Changing a nanobody against a clostridial Se/S carrier-like protein

The target, a putative Se/S carrier protein-like domain-containing protein from Clostridia: MTILAVFRSRAQCMDYAGRLYKYGVAAQTVSAPKEAHIGCGLCVRFDSAAFVRAQAVLRLGRYSAFKGFYKMEYRNGRPVVAPYSAVYGG

The starting binder, a 125-residue nanobody: QVQLVESGGGVVQPGRSLRLSCAASGSISRIFGMGWYRQAPGKQRELVASIFIRYGYTNYADSVKGRFTISRDNSKNTMYLQMNSLKPEDTAVYYCYAASLDDDDDNSLGADEYWGQGTQVTVSS

This is the structural model for those sequences.
């Protein structure tokens, strides 16, 4: 399952992706899908297996332009985007 | 497991200084970041300052930048927050936070998160 971290700041998005890389998370910066309604922003894309680590890095990095985590799936060739939060709270 | 113990909180007048300490013990070799959060009554817990262990990067909330300094003593596994020029707005419970890599042989990309029990800082005239 693909996770998107959405930012209103390109600089913060790129910084977050770089920091995730330093901590072993394979992450890419991608254009925000129009279904997320963020405009021309960048997102950080990574696999859901890394979500808890990605969230910890986010908490430590002070990302004021962060808008949320989203899950992305394809249905009938179209991206479907919805808010994502860890079910395993803790 | 990691245990975090805060100390150094108290009651002080505006303009004074305090130094908070957070001692980490247990399975601390995999900690990759530590930080201070605070929570004032009726408000959400917010990041005050953080440090990434390997690279030494620090981050500060805008409201404390220039007044607070986060640091770490590697030999004692202790993180500090030097709080200068304290204001009434800094009144809160301060919590130590640590994030540890959860790297087992199952290709886990997880993390373990740890919180201290908090130390009260009160700034009042």
């Amino acid at each position: 399952m693909t996770i998107l971290a959405v930012f209103r700041s390109r600089a913060q998005c790129m910084d977050y992706a770089g920091r995730l890389y330093k901590y072993g998370v394979a992450a890419q910066t991608v254009s925000a899908p129009k279904e997320a309604h963020i405009g021309c922003g960048l997102c950080v894309r990574f696999d859901s297996a890394a979500f808890v680590r990605a969230q910890a890095v986010l908490r430590l990095g002070r990302y004021s332009a962060f808008k949320g985590f989203y899950k992305m799936e394809y249905r009938n060739g179209r991206p479907v985007v919805a808010p994502y939060s860890a079910v395993y709270g803790g | 497991q990691v245990q975090l113990v805060e100390s150094g909180g108290g009651v002080v007048q505006p303009g004074r200084s305090l130094r908070l300490s957070c001692a980490a013990s247990g399975s601390i070799s995999r900690i990759f970041g530590m930080g201070w959060y605070r929570q004032a009554p009726g408000k959400q817990r917010e990041l005050v300052a953080s440090i990434f262990i390997r690279y030494g990067y620090t981050n500060y909330a805008d409201s404390v930048k220039g007044r607070f300094t986060i640091s770490r003593d590697n030999s004692k596994n202790t993180m500090y927050l030097q709080m200068n020029s304290l204001k009434p707005e800094d009144t809160a419970v301060y919590y130590c936070y640590a994030a540890s890599l959860d790297d087992d042989d199952d290709n886990s990309l997880g993390a373990d998160e740890y919180w201290g029990q908090g130390t009260q800082v009160t700034v009042s005239s």

The site takes in helical target residues from Asp15 to Tyr23 and from Val52 to Gly61, with nearby loop residues such as Arg62. Numbering is sequential along each chain rather than by an antibody scheme. Every structure and outcome here is computed, and nothing is measured. Each trial changes the incumbent, the best binder so far, and is judged against it.

The first trial is Y55D, in CDR2, where Tyr55 lies against target Lys22 and Tyr23. What happens to binding? It likely goes up, and the variant becomes the incumbent. Asp55 forms salt bridges with target Arg19 and Lys22, and binder Arg54 settles against target Tyr23, although binder Tyr57 and Tyr60 lose hydrogen bonds. An acid probably suits this positive patch better than a ring does.

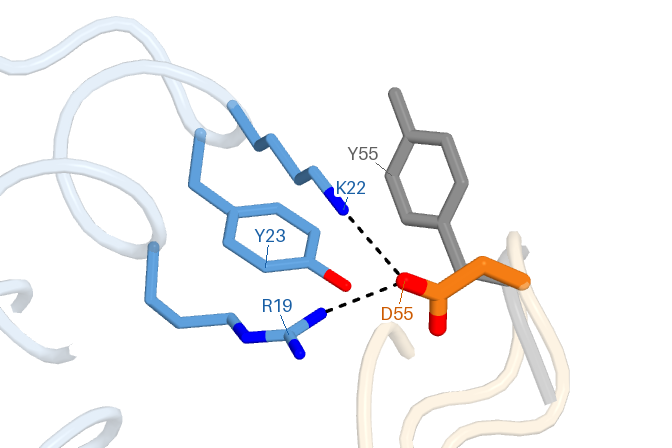
Y55D beside target Arg19, Lys22 and Tyr23, with the old side chain gray, the new one orange and target residues blue. Each close-up shows one of several predicted models, with close polar atoms joined by dashes; the discussion ignores those that don't recur across predictions.

In CDR1, Gly35 only grazes target Leu60. Is G35Y favourable or unfavourable for predicted binding? Strongly unfavourable. No reliable complex emerges, so the cause is uncertain, but there may be no room for a ring so near Leu60.

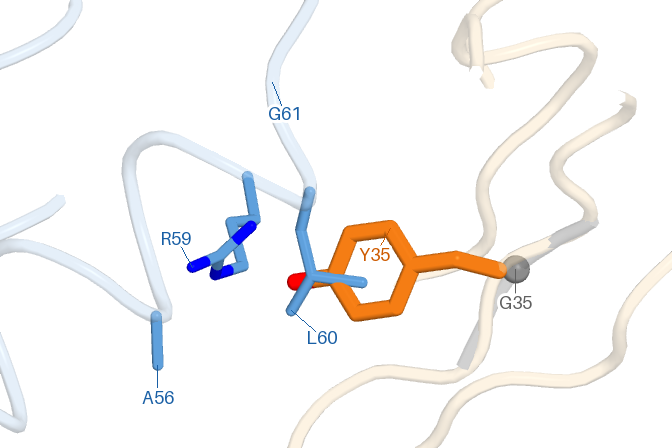
G35Y laid onto the incumbent's pose, with target Ala56, Arg59, Leu60 and Gly61.

Phe32, also in CDR1, nestles against target Tyr23, Val57 and Leu60. Does F32R leave binding intact? No, it is predicted to impair it severely, and the variant finds no convincing placement. Putting a charge into this hydrophobic patch is presumably costly.

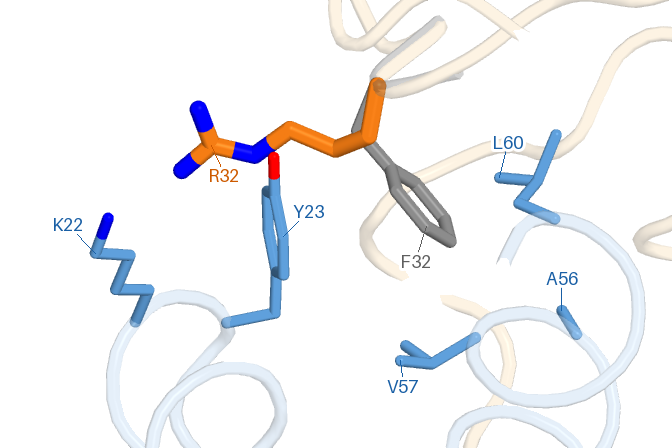
F32R laid onto the incumbent's pose, with target Lys22, Tyr23, Ala56, Val57 and Leu60.

Arg54 in CDR2 rests on target Tyr23. What's the likely effect of R54K? Likely no real change, so the incumbent stays. Lys54 just brushes target Lys22 and Tyr23, while binder Tyr60 regains its backbone hydrogen bond to target Arg62. One long, positive side chain seems about as good as the other.

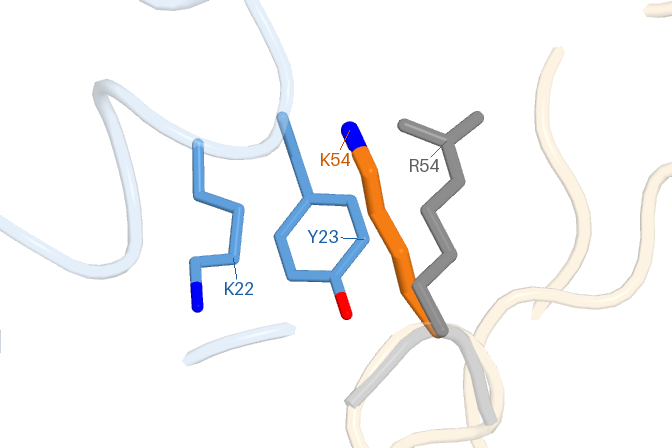
R54K beside target Lys22 and Tyr23.

A99L/L109I alters CDR3. Ala99 hardly reaches target Ala56 and Leu60, while Leu109 touches target Ala50 and hydrogen bonds through its backbone to target Arg53. What is the expected affinity change? An increase, and both changes are carried forward. Leu99 fits against target Ala56, Leu60 and Tyr88, whereas Ile109 keeps no consistent contact. Elsewhere, binder Phe32 reaches target Ala56, and binder Asp55 loses its bridge to target Lys22. Fuller hydrophobic packing at 99 is a plausible explanation, but neither change is tested alone.

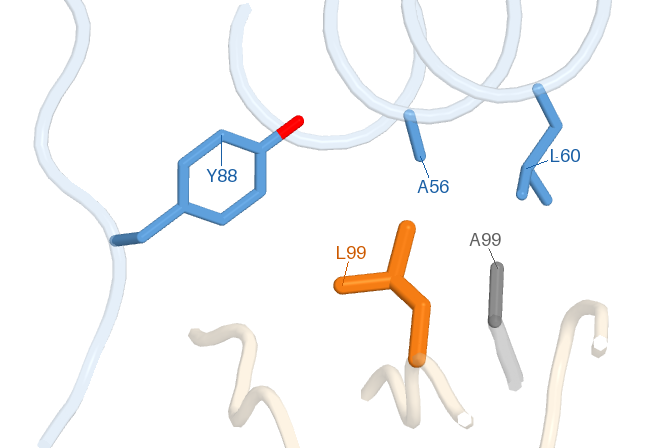
A99L beside target Ala56, Leu60 and Tyr88.

Asp105 in CDR3 makes glancing contact with target Arg53. How does D105Y rate as a modification to binding? Neutral, most likely, and it is not kept. Tyr105 engages Arg53 no more than the acid does, which suggests a position too peripheral for either charge or bulk to matter.

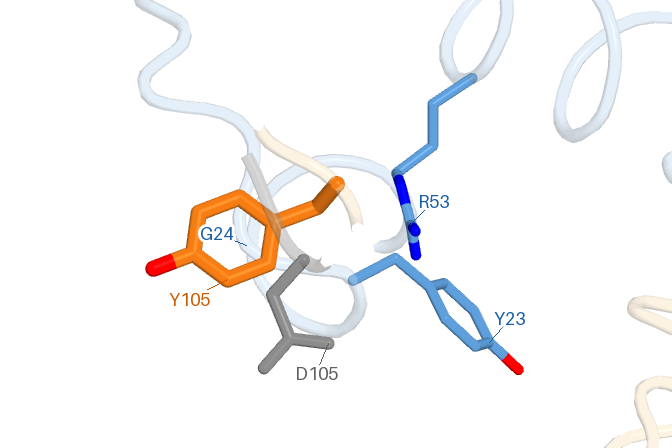
D105Y with target Tyr23, Gly24 and Arg53.

F52Y/E113Q involves two loops. Phe52 in CDR2 sits among target Arg19, Tyr23, Val57, Leu60 and Gly61, and Glu113 in CDR3 forms a salt bridge with target Arg59 and touches target Tyr88. What happens to binding? It likely goes down sharply. Tyr52 keeps the ring's contacts and adds hydrogen bonds to the backbone of target Val57 and Gly61. Gln113 holds on to nothing, and binder Tyr37 and Tyr97 also lose hydrogen bonds to target Arg59. The missing salt bridge is a reasonable suspect, though the new hydroxyl could contribute.

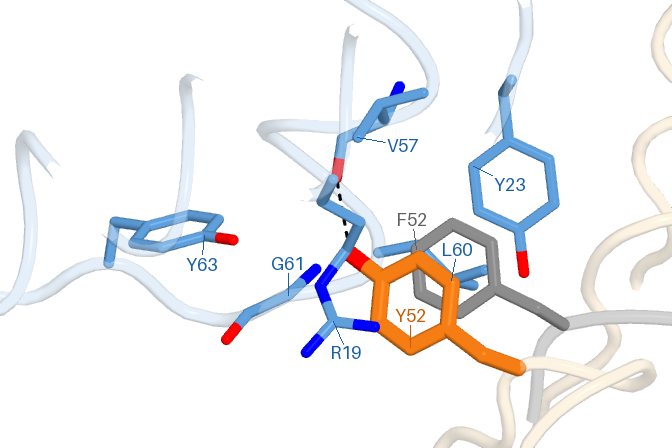
F52Y among target Arg19, Tyr23, Val57, Leu60, Gly61 and Tyr63.

In the incumbent, Arg54 lies on target Tyr23 and hydrogen bonds to the backbone of target Lys22, while Asn107 in CDR3 skims target Ala49. Is R54K/N107Q favourable or unfavourable for predicted binding? Neither; it looks neutral, and the incumbent stands. Lys54 and Gln107 reproduce the old contacts, as such conservative swaps might, although binder Tyr37 loses its hydrogen bond to target Arg59.

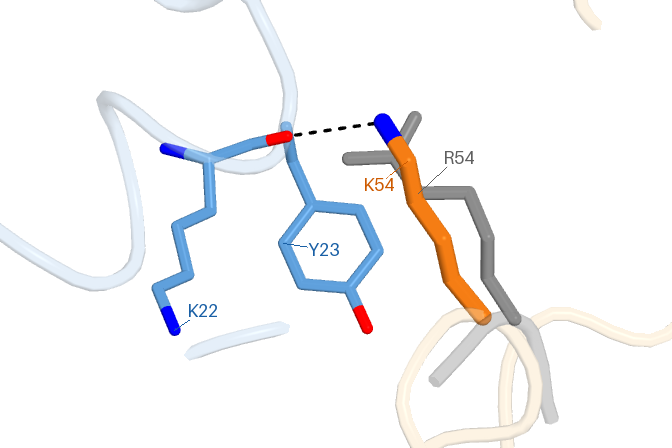
R54K with target Lys22 and Tyr23.

R54M/N107G replaces the same two residues, the arginine at target Lys22 and Tyr23 and the asparagine near target Ala49. Does it leave binding intact? Yes, and it is predicted to improve it, making this the new incumbent. Met54 lies along Lys22 and Tyr23, and Gly107 has no lasting contact. Binder Asp55 recovers its bridge to target Lys22, and binder Asn59 meets target Arg62. Methionine may help by offering a flexible chain without a positive charge next to Lys22, but the glycine's share cannot be separated.

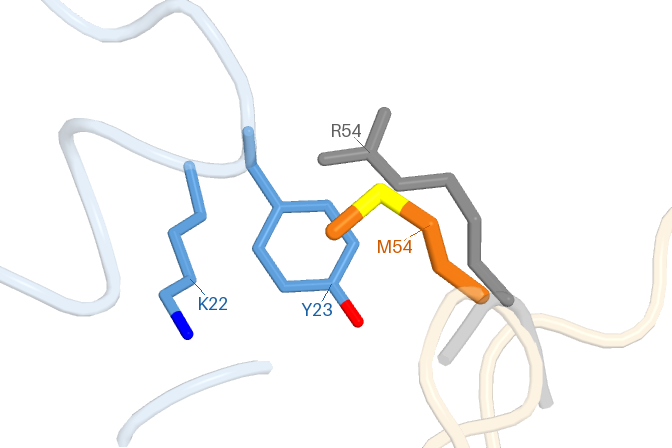
R54M beside target Lys22 and Tyr23.

Ser50 in CDR2 touches target Leu60 and hydrogen bonds to its backbone, while Asp103 in CDR3 has no regular partner. What's the likely effect of S50E/D103S? Likely a large loss in binding, with no trustworthy complex to inspect. A longer, charged side chain may not fit against Leu60, though the change at 103 cannot be excluded.

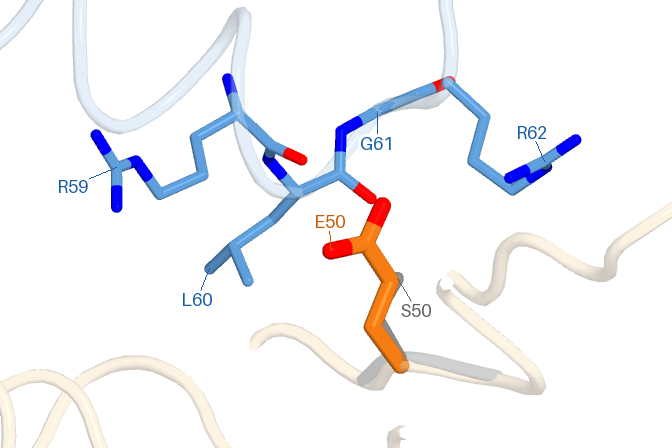
S50E laid onto the incumbent's pose, with target Arg59, Leu60, Gly61 and Arg62.

Gly110 in CDR3 is in slight contact with target Val52. What is the expected affinity change for G110F? None to speak of, so the glycine stays. Phe110 also only grazes Val52, so the ring apparently finds space but no pocket to fill.

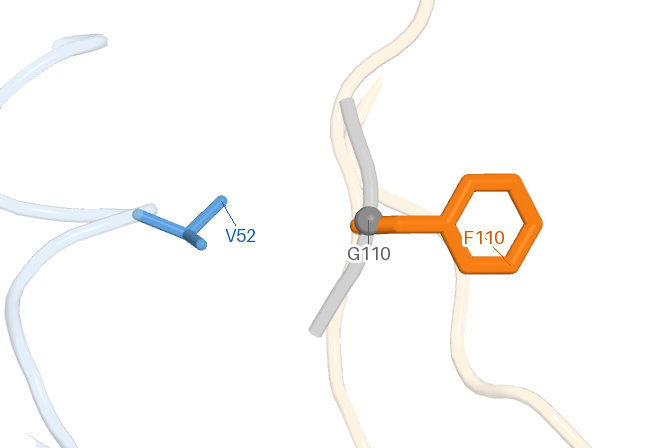
G110F near target Val52.

Asn59 in CDR2 lies against target Gly61 and Arg62, and Glu113 pairs with target Arg59. How does N59H/E113L rate? Very harmful to binding, most likely. His59 keeps both contacts and adds a hydrogen bond to the Gly61 backbone, but Leu113 has no stable partner. Binder Phe32 and Leu101 slip off target Ala56, and binder Tyr60 loses its bond to target Arg62. As with E113Q, suspicion falls on the lost salt bridge, though again a second change clouds the comparison.

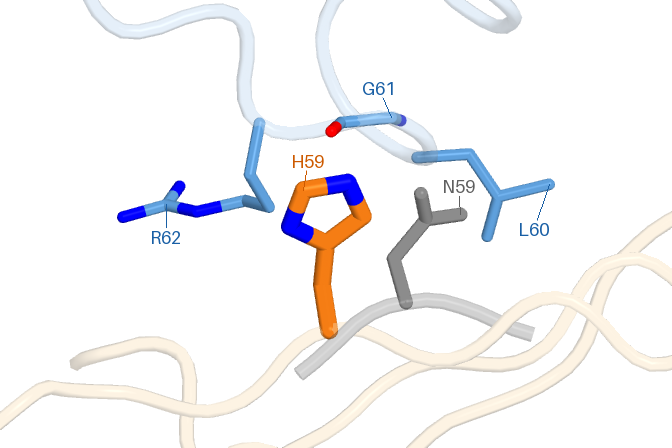
N59H beside target Leu60, Gly61 and Arg62.

S50G removes the side chain of Ser50, which contacts target Leu60 and hydrogen bonds to its backbone. What happens to binding? It likely goes down. Gly50 no longer engages the target. Together with the glutamate variant, this suggests that the position needs a small side chain able to donate a hydrogen bond.

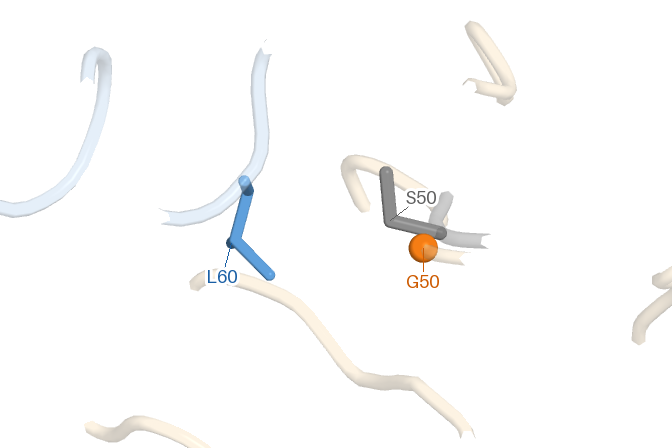
S50G beside target Leu60.

Phe52 is surrounded by target Arg19, Tyr23, Val57, Leu60 and Gly61. Is F52D favourable or unfavourable for predicted binding? Strongly unfavourable. Asp52 gains a salt bridge to Arg19 and a hydrogen bond to Tyr23, and still touches Tyr23 and Leu60, but it loses Val57 and Gly61. The new polar bonds apparently cannot pay for removing a ring from a largely hydrophobic hollow.

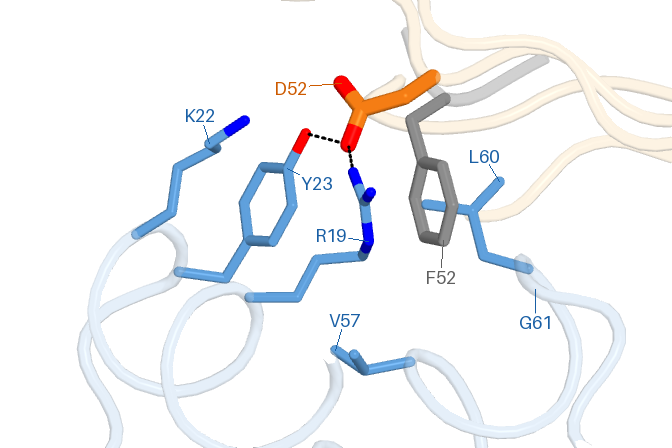
F52D among target Arg19, Lys22, Tyr23, Val57, Leu60 and Gly61.

Tyr57 in CDR2 leans on target Arg19. Does Y57M leave binding intact? No, it is predicted to impair it. Met57 still touches Arg19, but binder Phe52 no longer does. A flat ring may hold the arginine in place better than a flexible chain can.

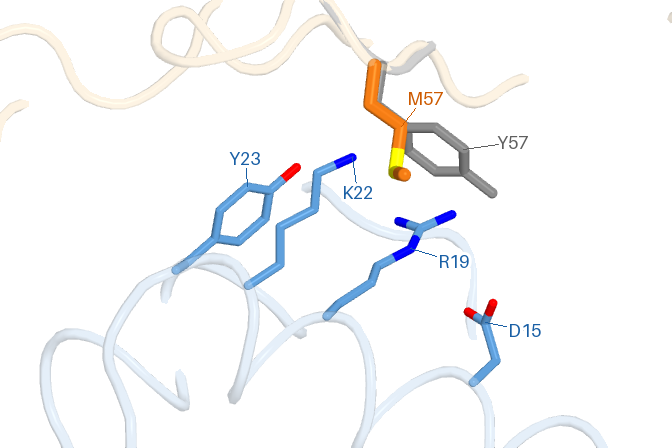
Y57M with target Asp15, Arg19, Lys22 and Tyr23.

Gly33 in CDR1 lightly touches target Leu60, and Asp55 bridges target Arg19 and Lys22. What's the likely effect of G33V/D55N? Likely a large loss in binding, and no dependable pose is found. Valine may crowd Leu60, and asparagine gives up the charge behind the salt bridges. The starting design docks without an acid at 55, which hints at crowding, but the two effects are not separated.

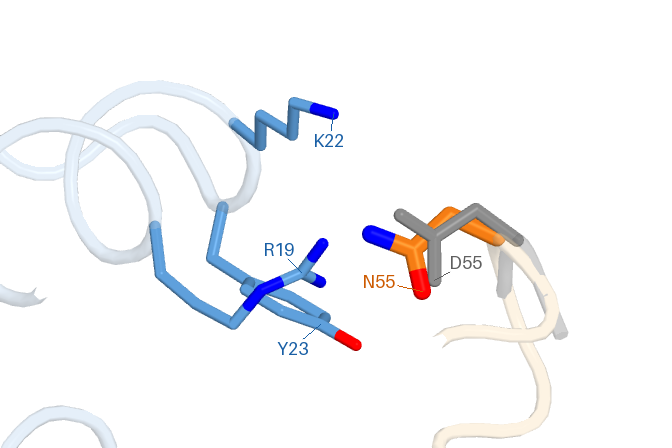
D55N laid onto the incumbent's pose, with target Arg19, Lys22 and Tyr23.

In CDR3, Leu101 sits against target Arg53 and Ala56, and Gly110 skims target Val52. What is the expected affinity change for L101Y/G110Y? A steep decrease. Tyr101 loses Ala56 and only brushes target Tyr23 and Arg53, while Tyr110 remains marginal at Val52. Since phenylalanine is tolerated at 110, the lost leucine packing is the likelier cause, though not an isolated one.

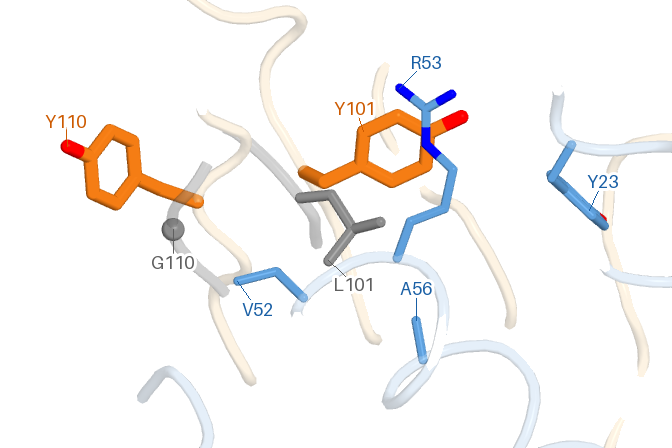
L101Y/G110Y with target Tyr23, Val52, Arg53 and Ala56.

Glu113 forms its salt bridge with target Arg59. How does E113I rate? Very harmful to binding, most likely. Ile113 touches Arg59 but cannot pair with its charge, and binder Leu99 loses contact with target Leu60. This single change supports the inference that losing the acid also hurts the glutamine and leucine variants.

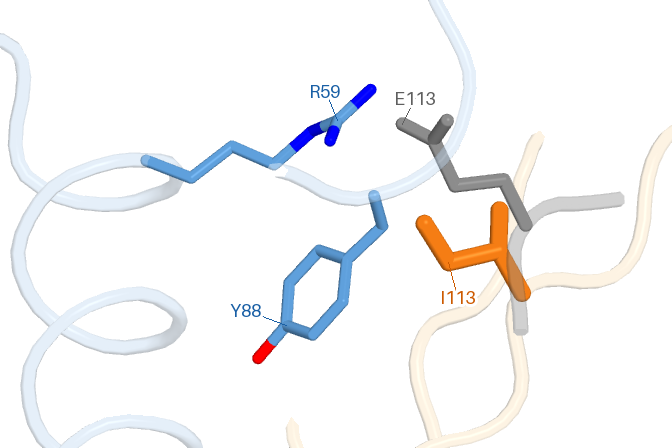
E113I with target Arg59 and Tyr88.

Met54 runs alongside target Lys22 and Tyr23. What happens to binding in the M54Y variant? It likely goes down. Tyr54 keeps the contact with Tyr23 but loses Lys22. Lack of charge is apparently not enough here, and a rigid ring may be unable to follow both side chains as methionine does.

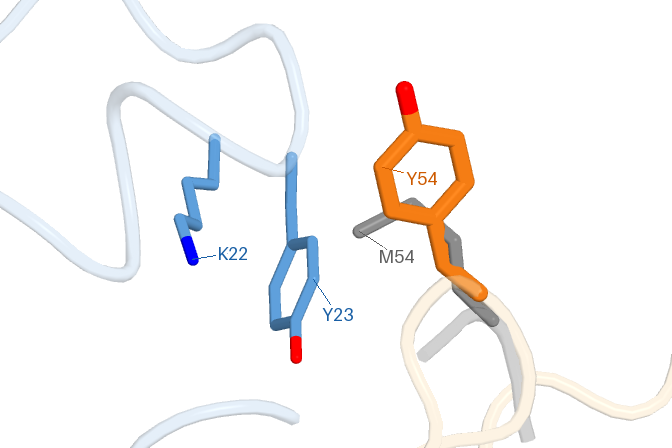
M54Y beside target Lys22 and Tyr23.

The best design overall is R54M/Y55D/A99L/N107G/L109I. It is predicted to bind far better than the start, with moderate confidence in the modelled interface.

Its sequence is: QVQLVESGGGVVQPGRSLRLSCAASGSISRIFGMGWYRQAPGKQRELVASIFIMDGYTNYADSVKGRFTISRDNSKNTMYLQMNSLKPEDTAVYYCYALSLDDDDDGSIGADEYWGQGTQVTVSS

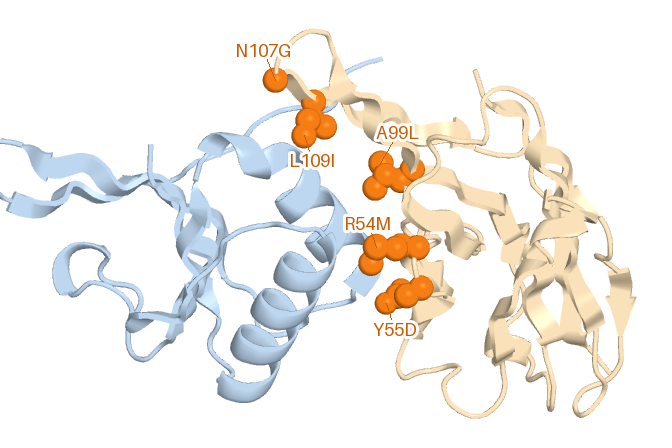
The whole final complex, with the target pale blue, the binder pale orange and side chains that differ from the start as orange spheres.

The predictions favour a binder that covers the hydrophobic patch of target Tyr23, Ala56, Val57 and Leu60 with Phe32 and Phe52, flanked by leucines at 99 and 101. Around that centre they favour acids facing the target's positive charges, with Glu113 at Arg59 and Asp55 at Arg19 and Lys22. They also prefer binder Ser50 bonded to the target Leu60 backbone, an aromatic at 57 against target Arg19, and a flexible, uncharged chain at 54. The support for Met54, Leu99 and Leu101 rests partly or wholly on paired changes.

The predictions argue against putting a charge at binder position 32 or 52, even one that makes a salt bridge, and against giving up the acid at 113. They disfavour bulk close to target Leu60 at binder position 35, and perhaps at 33 and 50. Adding a ring at the fringe, at 105 or 110, brings no predicted gain.